The target was a STAS domain-containing protein from Chloroflexota.

Target sequence: MNSDFKISSEQVQASVAVTVFHVSGWLDAQSEGQLLETARLAHDEGARYLLIDMSGLDTLTSAGMRALQKVYQMYTPKDEQVKVAHLKLCNAPPQIYNVLGITGFLQNIKMYESLDDAVESFGGE

Starting antibody Fv, numbered sequentially along each chain: VH: QITLKESGPTLVKPTQTLTLTCTFSGFSSSSDDNIISWIRQPPGKALEWLASIQTEEYKVNNPSLKSRLTVTKDTSKNQVVLTMTNMDPVDTATYYCARSELVDGEYWGFDVWGQGTLVTVSS VL: DIQMTQSPSSLSTSVGDRVTITCRASQGINRRLAWYQQKPGKAPKLLIYAASSLHSGVASRFSGSGSGTDFTFTISSLQPEDVATYFCQQDRSNPYTFGQGTKLEIK

A model of the two together, with the target as the first chain:
């Protein structure tokens, strides 16, 4: 287990109920399992809209990006006729934002500059 | 030694589709830690970034060229392929492929370049 | 789009002189700026990344500084082999744009 990676969770009621993960440390191959299990347990308990606050991340590796994509797939209904975003990101540190940009990661998963803007965006697009 | 080499036609007629291949070798890190980009340079003009690919799932095009560009990667052949539709004389340029390496989740510019290939679009 | 504007567009000076080239971004790019050297008929060569970090194998006479929108590239003592065109490039936001270049010549 990567002792540097932590998740804290909260619920925020906006237009829809939003689950927020505040992540910190290193999101990599070692911490992937922790993220996936936490996301799965929340989804089993009824979470449907997930916001990941990345402000505390020190590092996001290629393996960490794959973990985020797996969470995206976990929260995206397979047969939804009108596709809405179920996973969004916010507050990426500058170096992480740039990697997500040049890889095209953000074409499918939206990033916001603040938690409040991200929370308010659910249910609207 | 890391190397990149562009290959493809040097002359294309207007409206035709250009296909260029970048063959790479010598990466010491995993394929997923290497981003391959296409950059072009019209004669005497500024460089223009076209597209980048990390994996088939993680790639991005210059929005000014939108659907004209397709980029694909075949790791088994050590190749990245750029396809550009509806070529026009203004697309005449030297086309480069270049590498950026992800180190601890960060990248720092295009540190290895191919020698480039001049593509002329003749009207 | 973030536009990168270099100044001057060309420069002619003497061996041993200090050379300064500036690059201005139309929006803040933090330190996401690189400097490239390109000799005629050759591919660009990375000199400086992250505004001020010297790429491996690059001579110490090259340096970069700046943050936000205003950046400076310096050659402390010009050498004959430094005749080239120099480009800045931002990698903060797609599309990742280059400056128009500065052609450096020796009198």
């Amino acid at each position: 287990m990567n002792s540097d990676f932590k998740i804290s969770s909260e619920q925020v009621q906006a237009s829809v109920a939003v689950t927020v993960f505040h992540v910190s440390g290193w999101l990599d191959a070692q911490s992937e399992g922790q993220l996936l299990e936490t996301a799965r347990l929340a989804h089993d308990e009824g979470a449907r809209y997930l916001l990941i606050d990345m402000s505390g991340l020190d590092t996001l590796t290629s393996a960490g990006m794959r973990a985020l994509q797996k969470v995206y797939q976990m929260y995206t209904p397979k047969d939804e006729q009108v596709k809405v975003a179920h996973l969004k990101l916010c507050n990426a540190p500058p170096q992480i934002y740039n990697v997500l940009g040049i890889t095209g990661f953000l074409q499918n998963i939206k990033m916001y500059e603040s938690l409040d803007d991200a929370v308010e965006s659910f249910g609207g697009e | 030694q890391i190397t990149l080499k562009e290959s493809g036609p040097t002359l294309v007629k207007p409206t035709q589709t250009l296909t260029l291949t970048c063959t790479f070798s010598g990466f010491s890190s995993s394929s997923d830690d290497n981003i391959i980009s296409w950059i072009r340079q019209p004669p005497g003009k500024a460089l223009e970034w076209l597209a980048s690919i990390q994996t088939e799932e993680y790639k991005v095009n210059n929005p000014s060229l939108k659907s004209r560009l397709t980029v694909t990667k075949d790791t088994s052949k050590n190749q990245v392929v750029l396809t550009m539709t509806n070529m026009d004389p203004v697309d005449t340029a030297t086309y480069y492929c270049a590498r950026s390496e992800l180190v601890d989740g960060e990248y720092w510019g295009f540190d290895v370049w191919g020698q480039g290939t001049l593509v002329t679009v003749s009207s | 789009d973030i536009q990168m504007t270099q100044s001057p567009s060309s420069l002619s000076t003497s061996v041993g002189d200090r050379v300064t080239i500036t690059c201005r971004a139309s929006q803040g790019i933090n330190r996401r700026l690189a400097w490239y050297q390109q000799k005629p008929g050759k591919a660009p060569k990375l000199l400086i990344y992250a505004a001020s970090s010297l790429h491996s194998g690059v001579a110490s006479r090259f340096s970069g500084s700046g943050s936000g929108t205003d950046f400076t590239f310096t050659i402390s003592s010009l050498q004959p082999e430094d005749v080239a065109t120099y480009f800045c490039q931002q990698d903060r936001s797609n599309p990742y744009t280059f400056g128009q270049g500065t052609k450096l010549e020796i009198k």

All structures and binding outcomes here were computed, and none was measured.

## Candidate 1: heavy-chain position 58

The first change was Y to I at position 58 in heavy-chain CDR-H2, where the tyrosine lay against target T103 and F105. The candidate was predicted to bind much more tightly than the start and became the template, the design on which further changes were made. Isoleucine kept those contacts and also reached target M65 and Q69. Its compact, branched shape probably suited this largely nonpolar patch better than a flat ring, although contacts also shifted elsewhere.

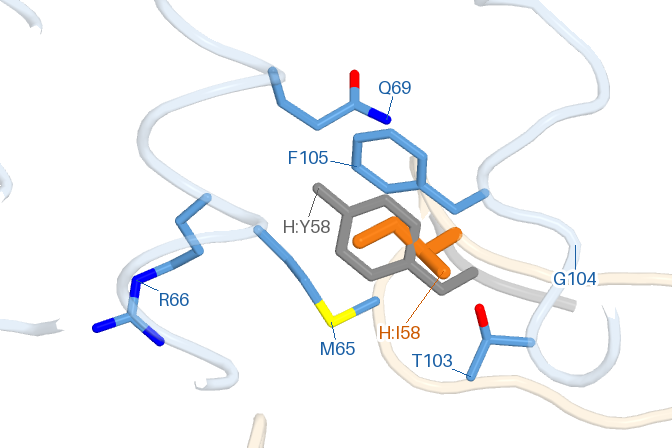
Heavy-chain Y (gray) to I (orange) at position 58, with target M65, R66, Q69, T103, G104 and F105 in blue. Each close-up shows one of several predicted models, with close polar atoms joined by dashes; the discussion ignores those that don't recur across predictions.

## Candidate 2: light-chain position 32

Light-chain R32, in CDR-L1, only grazed target N98. Changing R to N at position 32 was expected to hurt, and the template kept arginine. Asparagine sat more snugly against N98, but light-chain N94 lost its hydrogen bond to the backbone of target G101, and light-chain Y96 gained one there. These mixed shifts gave no clear reason for the result.

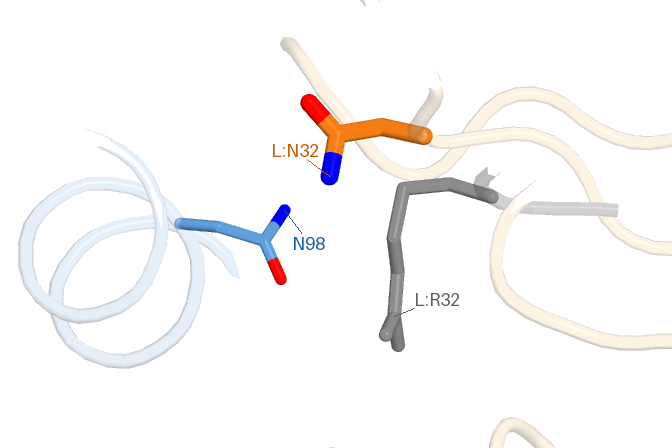
Light-chain R to N at position 32, beside target N98.

## Candidate 3: heavy-chain position 107

In heavy-chain CDR-H3, Y to V at position 107 replaced a ring that rested on target I102. Tighter binding was predicted, and this candidate became the template. Valine touched target V99 as well as I102, while heavy-chain L102 and D104 lost contact with target V99 and W26, respectively. A short, branched side chain may have fitted this hydrophobic helical surface well enough to outweigh those losses.

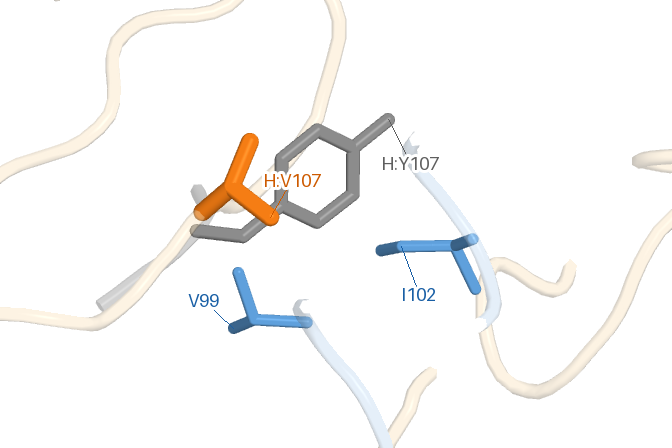
Heavy-chain Y to V at position 107, with target V99 and I102.

## Candidate 4: heavy-chain position 107

The heavy-chain change V to M at position 107 replaced the valine lying across target V99 and I102. This candidate was predicted to bind much more weakly, so valine stayed. The complex could not be modelled reliably, leaving methionine's contacts unknown. Since valine had also outranked tyrosine, the site plausibly favored a short side chain, with hydrophobicity alone being insufficient.

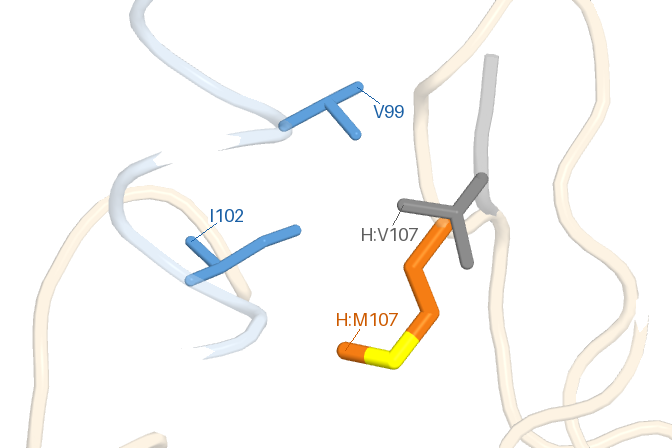
Heavy-chain V to M at position 107, overlaid on the template's pose, with target V99 and I102.

## Candidate 5: heavy-chain position 58

Heavy-chain I58 contacted target M65, Q69, T103 and F105. The change from I to L at position 58 was expected to hurt greatly and was not kept. Leucine retained the other contacts but missed M65, and light-chain N94 lost its hold on target I102. Leucine and isoleucine differ only in where they branch, so shape was the likely cause. Neither leucine nor tyrosine reached M65, and both ranked far below isoleucine.

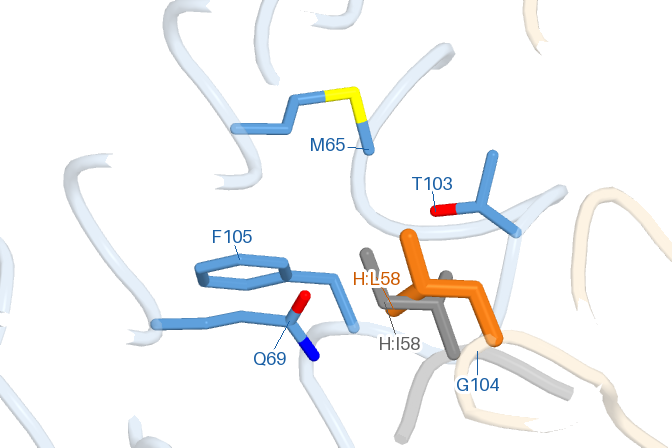
Heavy-chain I to L at position 58, among target M65, Q69, T103, G104 and F105.

## Candidate 6: light-chain position 94

Next came N to D at position 94 in light-chain CDR-L3. The asparagine hydrogen-bonded to the backbone of target G101 and I102 and also leaned on I102. The candidate was predicted to bind more weakly, and the template stood. Aspartate lost these interactions and merely brushed target Q107. An amide can donate hydrogen bonds to backbone carbonyls, whereas a carboxylate cannot, which probably explained the loss.

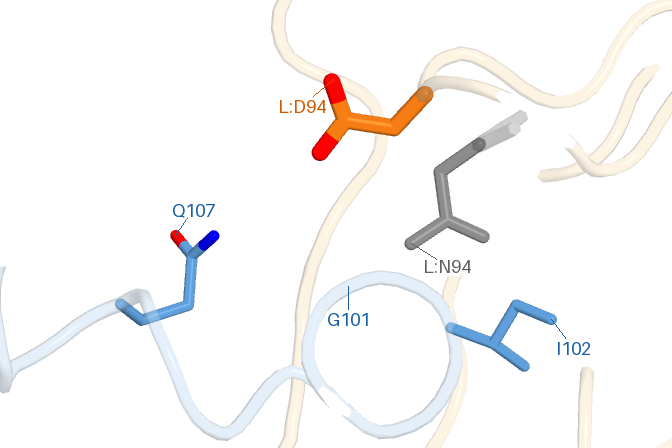
Light-chain N to D at position 94, with target G101, I102 and Q107.

## Candidate 7: light-chain position 96

Light-chain Y96, in the same loop, sat against target I102. Changing Y to L at position 96 was expected to help, and leucine was carried into the template. It kept the I102 contact, while heavy-chain L102 regained target V99 and light-chain D91 formed a backbone hydrogen bond with target N98. The smaller side chain may have let the surrounding loops settle closer to the helix.

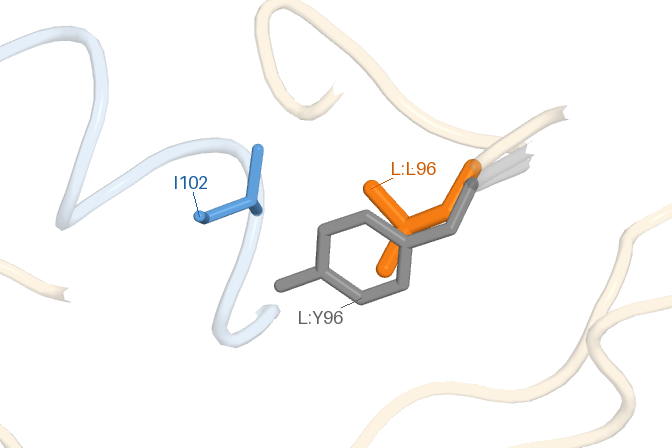
Light-chain Y to L at position 96, beside target I102.

## Candidate 8: heavy-chain position 106

This candidate carried E to F at position 106 in heavy-chain CDR-H3, where glutamate made only glancing contact with target V99. Much weaker binding was predicted, and the change was dropped. No dependable arrangement of the complex emerged, so contacts could not explain the result. One possibility was that the position needed some polar character.

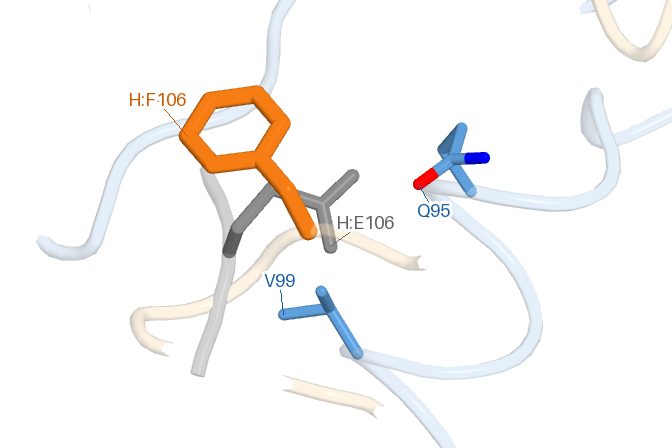
Heavy-chain E to F at position 106, with target Q95 and V99.

## Candidate 9: heavy-chain position 60

Heavy-chain V60, in CDR-H2, nestled against target T103, G104 and Q107. With V to Q at position 60, the antibody was predicted to bind far more weakly, and valine was retained. The candidate's placement on the target was uncertain. Glycine lets a partner approach the backbone closely, so the space beside G104 may have suited a small nonpolar group better than a longer, polar one.

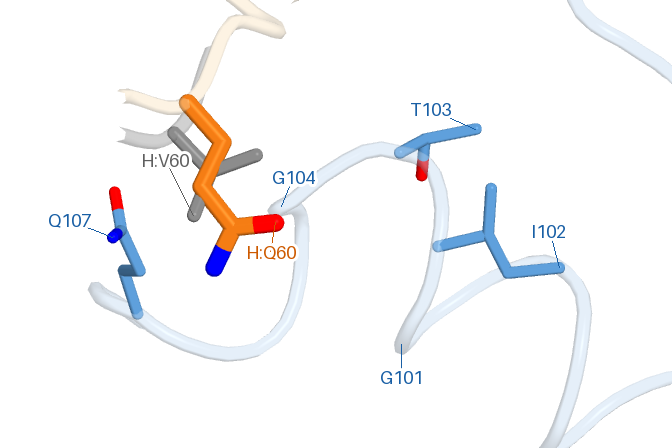
Heavy-chain V to Q at position 60, with target G101, I102, T103, G104 and Q107.

## Candidate 10: heavy-chain position 59

The neighboring heavy-chain residue, K59, made a backbone hydrogen bond with target Q107. A change from K to L at position 59 was expected to hurt, leaving the template as it was. Leucine preserved that bond and added one between its own backbone and that of target T103. The contacts therefore did not account for the outcome, and an extra hydrogen bond was no guarantee of improvement.

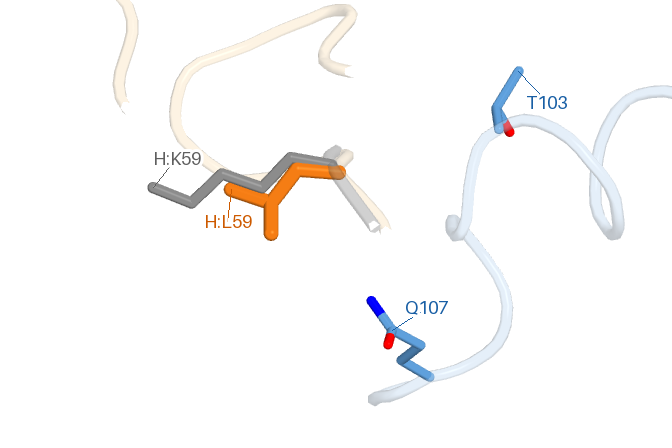
Heavy-chain K to L at position 59, near target T103 and Q107.

## Candidate 11: heavy-chain position 106

Here the heavy-chain change was E to Y at position 106, replacing the glutamate that skimmed target V99. Predicted binding was about the same, and the template kept glutamate. Tyrosine lay against target Q95. Its tolerance argued against ring size as phenylalanine's problem. The two differ only by a hydroxyl, which may have supplied enough polarity for this position.

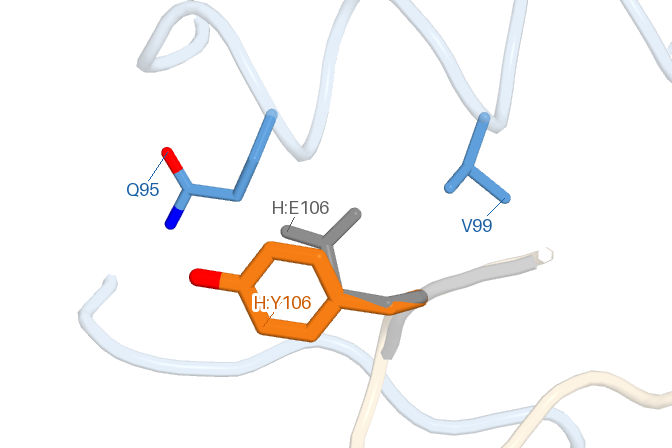
Heavy-chain E to Y at position 106, with target Q95 and V99.

## Candidate 12: light-chain position 32

In the current template, light-chain R32 rested against target N98. Changing R to Y at position 32 was expected to make little difference and was not adopted. Tyrosine also rested on N98, and heavy-chain Q54 gained contact with target M65. Taken with the asparagine result, this suggested that side-chain size mattered more here than positive charge.

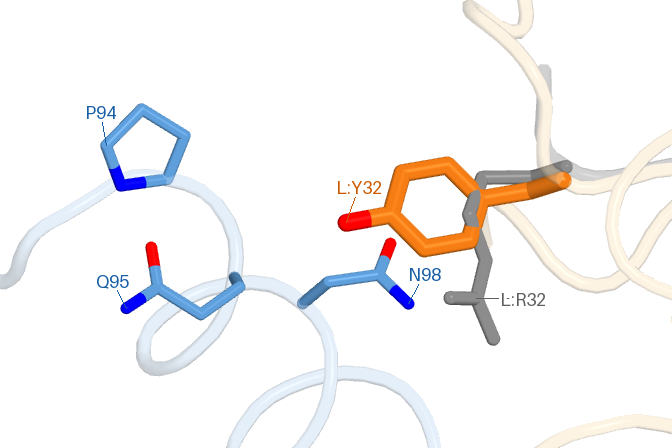
Light-chain R to Y at position 32, with target P94, Q95 and N98.

## Candidate 13: light-chain position 92

In light-chain CDR-L3, R to N at position 92 replaced an arginine that scarcely reached target N98 and I102. The candidate was predicted to bind about as tightly as the template, which stayed in place. The new residue made a backbone hydrogen bond with N98. Neither side chain appeared to contribute much to the interface.

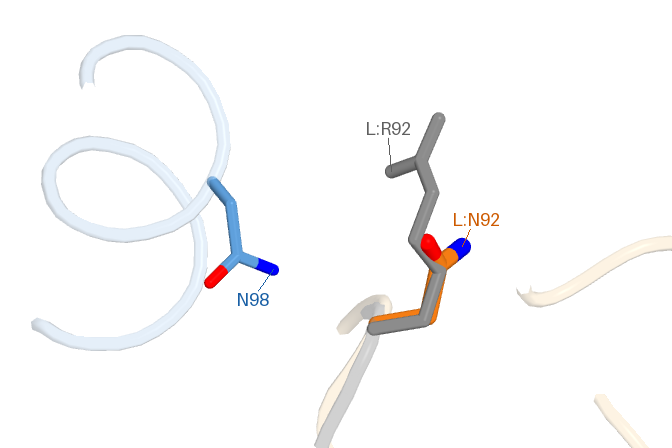
Light-chain R to N at position 92, beside target N98.

## Candidate 14: heavy-chain position 54

Heavy-chain Q54, in CDR-H2, lightly touched target S62, M65 and T103. The change from Q to V at position 54 was expected to hurt, so glutamine remained. Valine pressed against T103, and heavy-chain D32 and D33 gained backbone hydrogen bonds with S62, but heavy-chain V60 lost contact with target Q107. Glutamine's neutral amide may have better suited a site bordered by serine and threonine, though the contacts did not settle this.

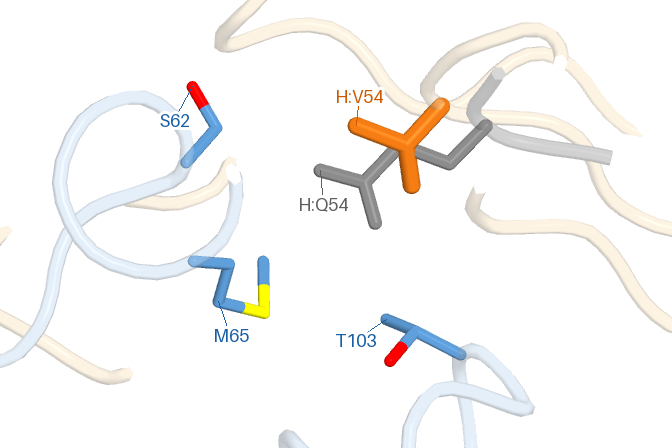
Heavy-chain Q to V at position 54, with target S62, M65 and T103.

## Candidate 15: heavy-chain position 54

The heavy-chain change Q to K at position 54 replaced the same glutamine at the fringe of target S62, M65 and T103. This candidate was predicted to bind much more weakly and was set aside. Its modelled complex was too uncertain to show contacts. Lysine may have brought a charge into the interface with nothing to balance it, consistent with a preference for a neutral, polar residue.

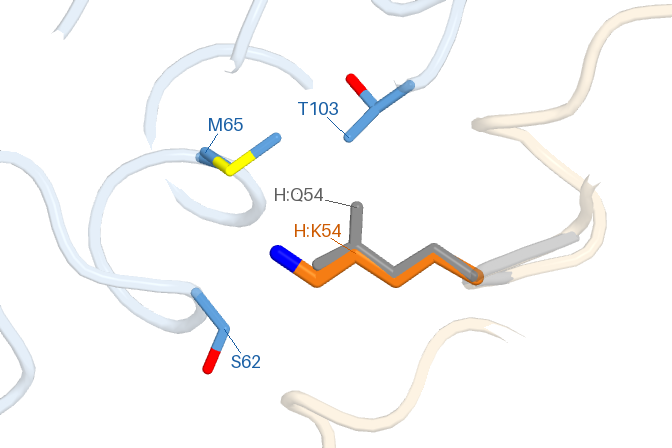
Heavy-chain Q to K at position 54, overlaid on the template's pose, with target S62, M65 and T103.

## The best design and the target's preferences

Candidate 7 ranked best overall and was predicted to bind much more tightly than the start. It combined heavy-chain Y to I at position 58, heavy-chain Y to V at position 107 and light-chain Y to L at position 96.

Final sequence: VH: QITLKESGPTLVKPTQTLTLTCTFSGFSSSSDDNIISWIRQPPGKALEWLASIQTEEIKVNNPSLKSRLTVTKDTSKNQVVLTMTNMDPVDTATYYCARSELVDGEVWGFDVWGQGTLVTVSS VL: DIQMTQSPSSLSTSVGDRVTITCRASQGINRRLAWYQQKPGKAPKLLIYAASSLHSGVASRFSGSGSGTDFTFTISSLQPEDVATYFCQQDRSNPLTFGQGTKLEIK

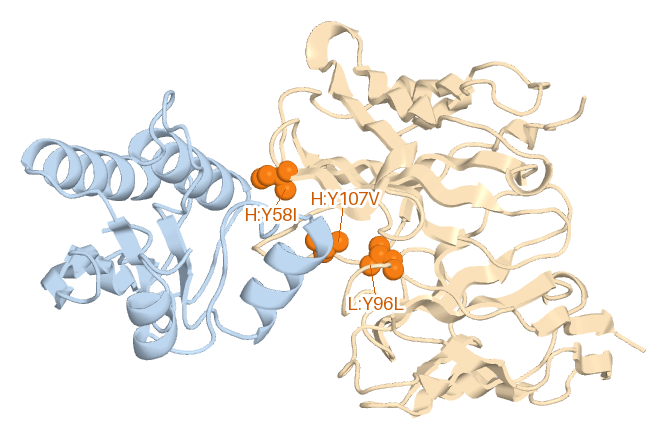
The final complex, with the target in pale blue, the antibody in pale orange and the side chains that differ from the start as orange spheres.

The predictions favored compact, branched, nonpolar side chains at the center of the interface. Heavy-chain I58 covered target M65, Q69, T103 and F105, and heavy-chain V60 fitted against target T103, G104 and Q107. Heavy-chain V107 met target V99, while light-chain L96 met target I102.

Polar contacts accompanied this core. The predictions favored a hydrogen-bond donor, asparagine, at light-chain position 94 for the backbone of target G101 and I102, and a large residue at light-chain position 32 against target N98. They also favored keeping heavy-chain Q54 and K59. Heavy-chain D32 formed a salt bridge with target R66, heavy-chain D33 hydrogen-bonded to target S62, heavy-chain L102 touched target S62 and V99, and light-chain D91 made a backbone hydrogen bond with target N98, but these positions were never varied.

The changes most strongly disfavored were all in the heavy chain: leucine at 58, glutamine at 60, methionine at 107, lysine at 54 and phenylalanine at 106. Against this target, the predictions rewarded closely fitting aliphatic side chains, with the polar residues around them preserved.